Designing an antibody against a Burkholderia dolosa lectin domain

The target is a calcium-mediated lectin domain-containing protein from Burkholderia dolosa, possibly just one domain of it: MSASNTQISLQPNTRYGATVLVNSPVVQTVTLHIDGGNANGQQFVGSAASVTSNLGTYVFSTGASGKVTLDVTSDGASSSISVRDMLSSLGCVVAGASGKNDTHQLFNDALVVFNGPLK

The starting antibody Fv has heavy (H:) and light (L:) chains, each numbered sequentially, while target residues carry no prefix: VH: EVQLVESGGGLVQPGGSLRLSCAASGFTLGDNRIHWVRQAPGQGLEWVAYIRAYYGLLSYADSVKGRFTISADTSKNTAYLQMNSLRAEDTAVYYCARLYVEQIGQVLYAKLDYWGQGTLVTVSS VL: DIQMTQSPSSLSASVGDRVTITCRASQSIGDFLAWYQQKPGKAPKLLIYSASTLASGVPSRFSGSRSGTDFTLTISSLQPEDFATYYCQQIDFPKMRMTFGQGTKVEIK

Modelled complex:
Amino acid sequence: MSASNTQISLQPNTRYGATVLVNSPVVQTVTLHIDGGNANGQQFVGSAASVTSNLGTYVFSTGASGKVTLDVTSDGASSSISVRDMLSSLGCVVAGASGKNDTHQLFNDALVVFNGPLK
Amino acid sequence: EVQLVESGGGLVQPGGSLRLSCAASGFTLGDNRIHWVRQAPGQGLEWVAYIRAYYGLLSYADSVKGRFTISADTSKNTAYLQMNSLRAEDTAVYYCARLYVEQIGQVLYAKLDYWGQGTLVTVSS
Amino acid sequence: DIQMTQSPSSLSASVGDRVTITCRASQSIGDFLAWYQQKPGKAPKLLIYSASTLASGVPSRFSGSRSGTDFTLTISSLQPEDFATYYCQQIDFPKMRMTFGQGTKVEIK
Repeated sequence: MSASNTQISLQPNTRYGATVLVNSPVVQTVTLHIDGGNANGQQFVGSAASVTSNLGTYVFSTGASGKVTLDVTSDGASSSISVRDMLSSLGCVVAGASGKNDTHQLFNDALVVFNGPLK
Repeated sequence: EVQLVESGGGLVQPGGSLRLSCAASGFTLGDNRIHWVRQAPGQGLEWVAYIRAYYGLLSYADSVKGRFTISADTSKNTAYLQMNSLRAEDTAVYYCARLYVEQIGQVLYAKLDYWGQGTLVTVSS
Repeated sequence: DIQMTQSPSSLSASVGDRVTITCRASQSIGDFLAWYQQKPGKAPKLLIYSASTLASGVPSRFSGSRSGTDFTLTISSLQPEDFATYYCQQIDFPKMRMTFGQGTKVEIK
């Protein structure tokens, strides 16, 4: 059972950027798989103590399905993920993750921001 | 002066149990990632288990899952490896080591920077 | 699990020789690879981490490099104290697991 995996719908055949922010001393591993893309996916690994750290931006194109899969682990343990399409346009989609160690479940150990279409 | 000291090794019969200790000094064990790594006589290194005590996070190698239990007592600054259902192939020197992790800009750096001296476990009839 | 294939299993070399040891990962591991030196009866000693970063106090004759999933440890001019066994080690952060190569024993002729 793939409880940590979250499938996200984006616009099909469209260029996007994915930017990852982390806010946890527990190492966040964010893996992005593009349907119709590389089987290994793009991976971000990082941590932050009492700050927020920007792990950079990955530029990619969605396939015909527009689907991507997001997986987040916190020091190896599967995280829970919450996703919002901020303007109902698929132009700004935000995913937040909470590790099981986060008793408040704020979904801010890692944030993934999808911006598209890239102009 | 970071130090890790293993203890509790010895001779035990197959099917028996043994508890290893990893006493830490010079740093707070609960804030850090402690790993057990073993080495059978004349063989290479094999990762065994990991704990990060303050966050309640742990992981095991498949070869020991279900038989070994990693734990910590943060008030004693000590990690433990409880080894049950021991087999001859568990014979090894057991090391504990600290995984140090540091974020610099966009890059995460990680290294096993301190190792104990090891404690010998022999599983033999 | 990610497998690390280390080669050669042993080699003989003279003082002053350039020595090269390789590890290949079974899948992409980025730069999360370290190299260790171990002498008989001693714990491993860290040489290189993050594929190419020299650990503190390690002589500059040691270097590491990566090409895709292939990693190389180089000793530019072998010294008598470099007689030891060398291990590569990767960290699988998605699962917080580790794997070591099988080791390379370096013998001085």

All structures and binding effects here are computed predictions, not experimental findings.

Q: In round 1, how does a variant with tryptophan in place of H:Leu108 bind compared with the starting design?

A: It is predicted to bind far more weakly, and is dropped. This CDR-H3 leucine rests against the target's Val27, Val45 and Gly46. The tryptophan variant cannot be placed reliably on the target, perhaps because its double ring is too bulky here.

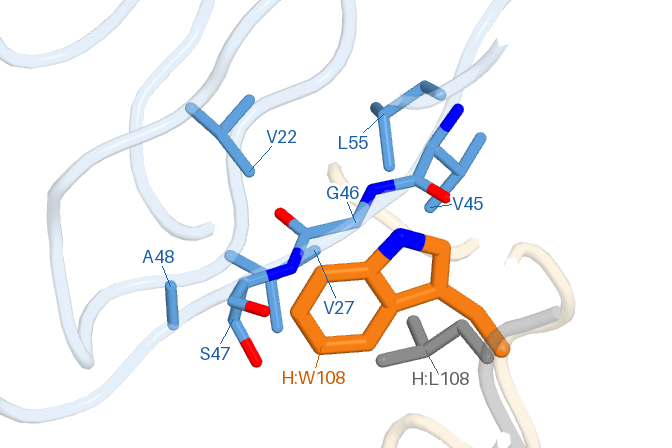
Tryptophan in place of H:Leu108, overlaid on the earlier pose near Val27, Val45 and Gly46, with the old side chain gray, the new one orange and the target blue. Throughout, dashed lines are the polar contacts of just the one model drawn; the text counts only contacts that most of the models share.

Q: Round 2, briefly: what does phenylalanine in place of H:Leu57 do to binding?

A: It improves predicted binding and is carried forward. The CDR-H2 leucine reaches only Val26 and Asp75, while phenylalanine adds Ser74, Ala77, Lys100 and Asn101. The backbone of H:Gly56 also gains a hydrogen bond to Lys100. The broad ring probably fills the space among these target loops more completely.

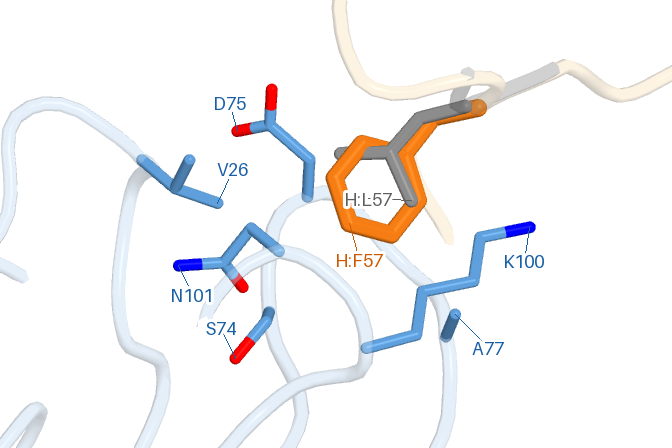
Phenylalanine in place of H:Leu57, with Val26, Ser74, Asp75, Ala77, Lys100 and Asn101.

Q: True or false for round 3: compared with the best design so far, tyrosine in place of L:Lys95 changes binding very little.

A: True, as modelled, so lysine stays. Either side chain at this CDR-L3 position only grazes Gly76, which may be why trading a charge for a ring hardly matters.

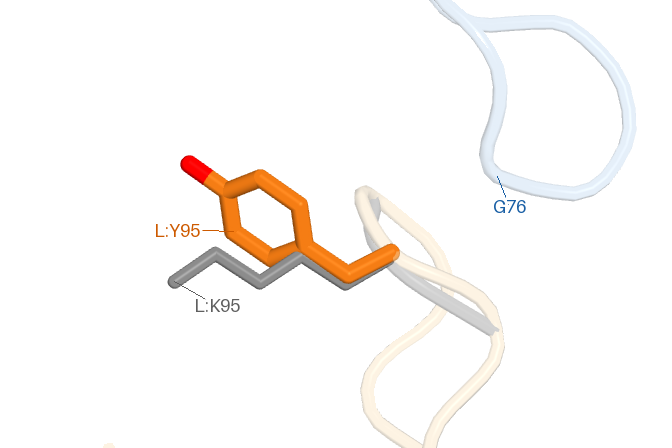
Tyrosine in place of L:Lys95, with Gly76.

Q: In round 4, how does tyrosine in place of H:Arg52 compare with the best design so far?

A: The variant is predicted to bind more tightly, and the edit is kept. The CDR-H2 arginine makes a salt bridge with Asp75 and a hydrogen bond to the Pro25 backbone. Tyrosine gives up both and leans on Val26. Meanwhile H:Tyr50 gains a hydrogen bond to the Asp75 backbone, H:Tyr55 settles against Pro25, and H:Gln103 meets Gly46. Since H:Arg33 already pairs with Asp75, a second positive charge may be dispensable.

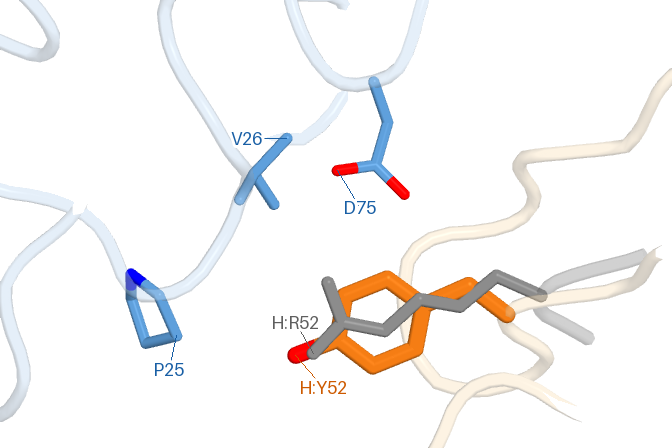
Tyrosine in place of H:Arg52, with Pro25, Val26 and Asp75.

Q: Round 5, in short: lysine in place of H:Gln103, and binding?

A: Predicted binding is badly impaired, so glutamine stays. From CDR-H3, glutamine lies against Gly46 and Ser47 and hydrogen-bonds to the Ser47 backbone. Lysine lies against Ser53 and Leu55 instead, without that bond. H:Tyr52 shifts from Val26 to Asp75, H:Gln106 loses Leu55, and H:Leu108 loses Val27. The neutral amide seems to anchor the loop in a way the charged amine does not.

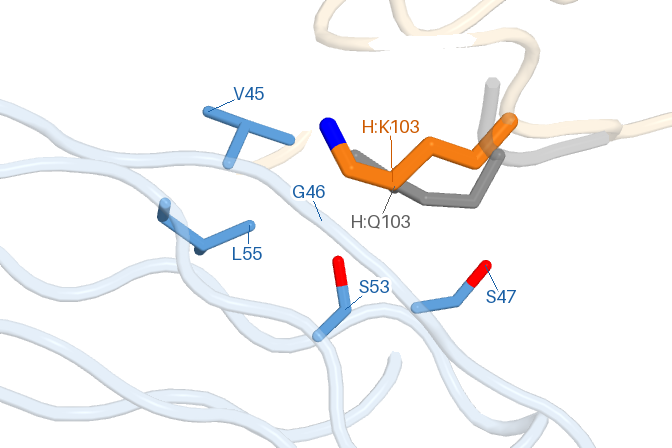
Lysine in place of H:Gln103, with Gly46, Ser47, Ser53 and Leu55.

Q: True or false for round 6: asparagine in place of H:Phe57 changes binding very little.

A: False; predicted binding deteriorates, and phenylalanine stays. Asparagine hydrogen-bonds to the Ser74 backbone and still touches Asp75, but loses Val26, Ala77, Lys100 and Asn101. The H:Gly56 backbone bond moves from Lys100 to Asn101, and H:Tyr55 loses Asn101. A small polar group apparently cannot replace the ring's wide coverage.

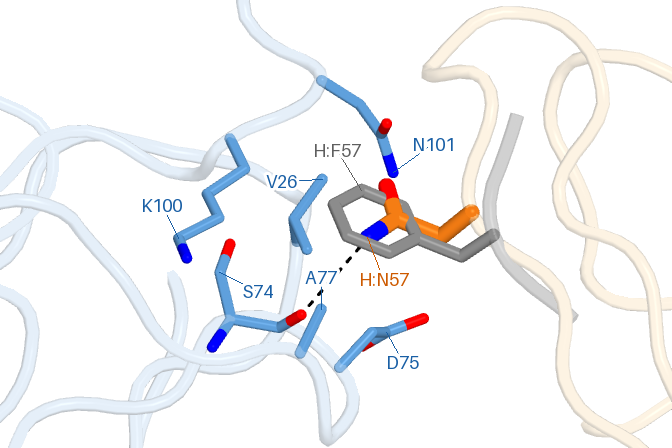
Asparagine in place of H:Phe57, with Val26, Ser74, Asp75, Ala77, Lys100 and Asn101.

Q: In round 7, how does a variant with glutamine in place of H:Gly56 bind compared with the best design so far?

A: It is expected to bind about as well, and glycine is retained. This CDR-H2 position bonds to Lys100 through its backbone either way, and the added side chain finds no partner.

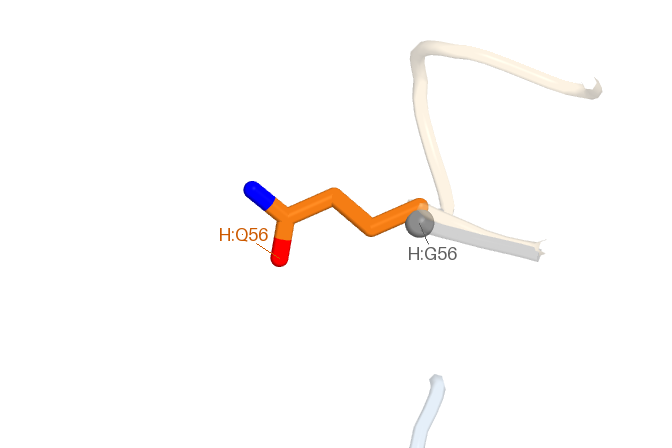
Glutamine in place of H:Gly56, with no target residue near enough to draw.

Q: Round 8, briefly: what does leucine in place of H:Tyr50 do to binding?

A: It sharply impairs predicted binding and is set aside. The CDR-H2 tyrosine hydrogen-bonds to both the side chain and the backbone of Asp75. Leucine makes no lasting contact with the target, probably because it is shorter and lacks a hydroxyl.

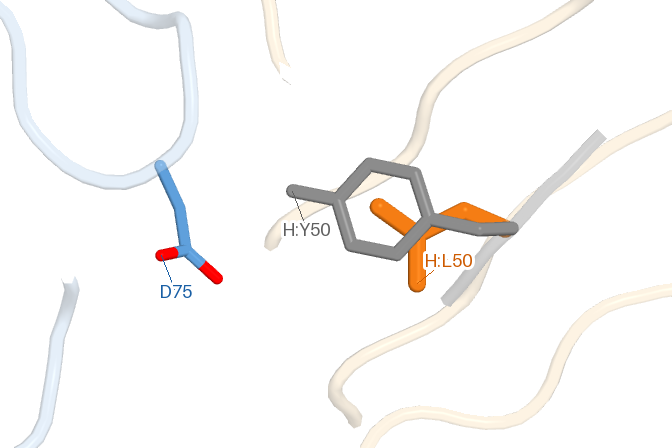
Leucine in place of H:Tyr50, with Asp75.

Q: True or false for round 9: proline in place of H:Arg33 changes binding very little.

A: False; computed binding deteriorates severely, so arginine stays. This CDR-H1 arginine supplies the remaining salt bridge to Asp75 and a hydrogen bond to the Pro25 backbone. With proline, no trustworthy arrangement of the complex emerges. Proline can provide neither interaction and may also distort the loop, so the lost charge need not be the whole cause.

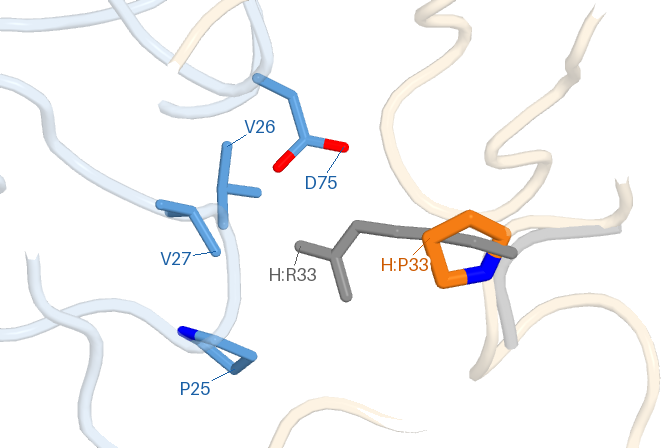
Proline in place of H:Arg33, overlaid on the earlier pose near Pro25, Val26, Val27 and Asp75.

Q: In round 10, how does leucine in place of H:Phe57 compare with the best design so far?

A: The variant is predicted to bind more weakly and is not kept. Restoring the original leucine shrinks the contact to Val26 and Asp75, and H:Gly56 loses its bond to Lys100. With both leucine and asparagine falling short, the ring's size and shape seem to matter more than hydrophobicity alone.

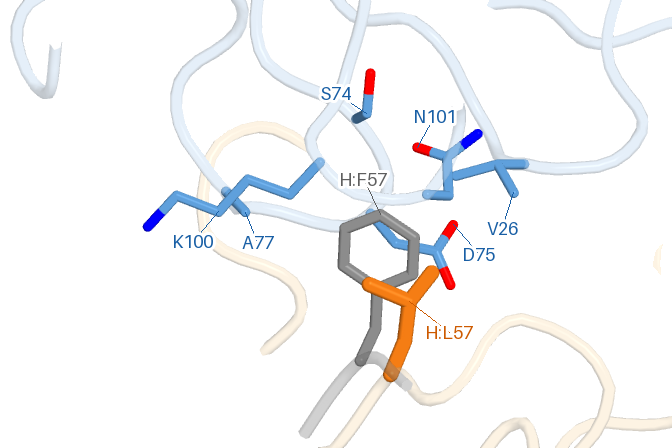
Leucine in place of H:Phe57, with Val26, Ser74, Asp75, Ala77, Lys100 and Asn101.

Q: Round 11, in short: isoleucine in place of L:Phe93, and binding?

A: Predicted binding is impaired, so phenylalanine stays. The CDR-L3 ring spans Val27 and Val45, whereas isoleucine reaches only Val45. L:Phe32 in CDR-L1 also loses its contact with Val45. The smaller, branched side chain likely leaves this hydrophobic patch partly uncovered.

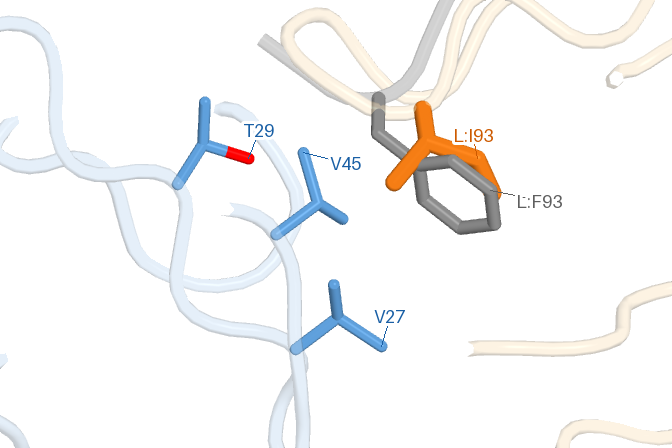
Isoleucine in place of L:Phe93, with Val27, Thr29 and Val45.

Q: True or false for round 12: alanine in place of H:Gly56 changes binding very little.

A: True, by prediction, and glycine stays. The backbone bond to Lys100 persists, and the extra methyl group adds no contact.

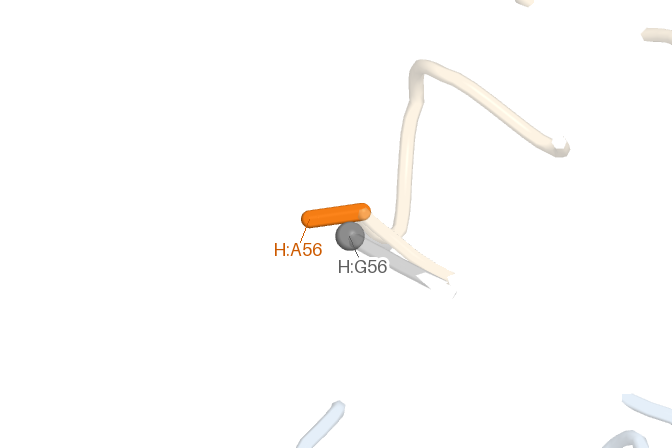
Alanine in place of H:Gly56, with no target residue near enough to draw.

Q: In round 13, how does a variant with alanine in place of L:Pro94 bind compared with the best design so far?

A: It is predicted to bind more tightly, and the edit is carried forward. Both residues at this CDR-L3 position sit against Thr29 and hydrogen-bond to Thr73 through the backbone, while H:Tyr52 loses touch with Val26. These contacts do not explain the gain. Removing proline's ring might let the loop relax, but that is conjecture.

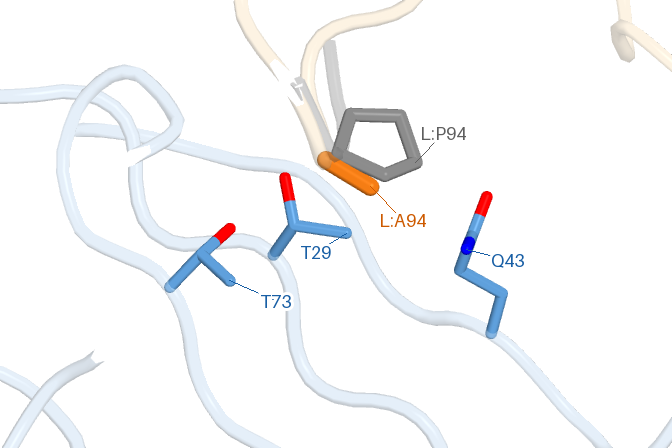
Alanine in place of L:Pro94, with Thr29, Gln43 and Thr73.

Q: Round 14, briefly: what does threonine in place of H:Gly56 do to binding?

A: It has essentially no predicted effect, and glycine remains. As with glutamine and alanine, the backbone bond to Lys100 survives, suggesting that the side chain matters little.

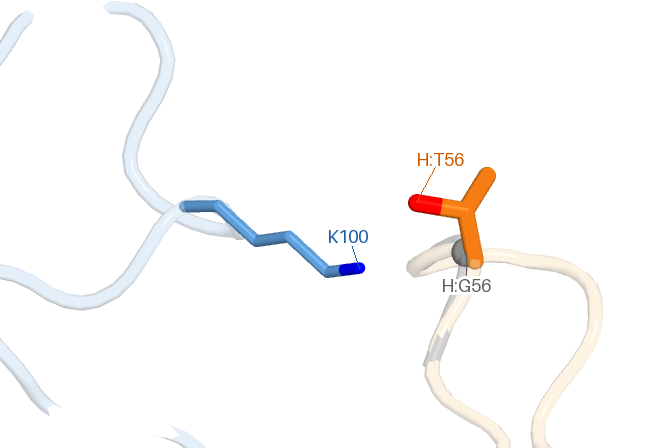
Threonine in place of H:Gly56, with Lys100.

The best design overall combines H:Tyr52, H:Phe57 and L:Ala94. Its interface is modelled with confidence, and it is predicted to bind far better than the start: VH: EVQLVESGGGLVQPGGSLRLSCAASGFTLGDNRIHWVRQAPGQGLEWVAYIYAYYGFLSYADSVKGRFTISADTSKNTAYLQMNSLRAEDTAVYYCARLYVEQIGQVLYAKLDYWGQGTLVTVSS VL: DIQMTQSPSSLSASVGDRVTITCRASQSIGDFLAWYQQKPGKAPKLLIYSASTLASGVPSRFSGSRSGTDFTLTISSLQPEDFATYYCQQIDFAKMRMTFGQGTKVEIK

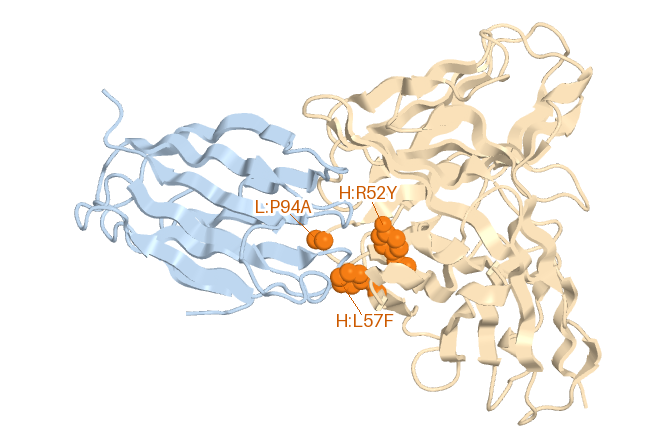
The whole final complex, with the target pale blue, the binder pale orange and the changed side chains as orange spheres.

For this target, the predictions favor polar partners for Asp75, namely arginine at H:33 and tyrosine at H:50, plus glutamine at H:103 for the Ser47 backbone. They favor broad aromatic rings at H:57, among the loops bearing Val26, Asp75 and Lys100, and at L:93, across Val27 and Val45. Beside Val27 and Gly46, H:108 suits a medium-sized aliphatic residue, leucine. Tyrosine is preferred to arginine at H:52, and alanine to proline at L:94, while H:56 and L:95 tolerate the replacements tried. The predictions argue against shrinking the rings at H:57 and L:93, crowding H:108 with tryptophan, putting lysine at H:103, or removing the groups at H:33 and H:50 that hold Asp75.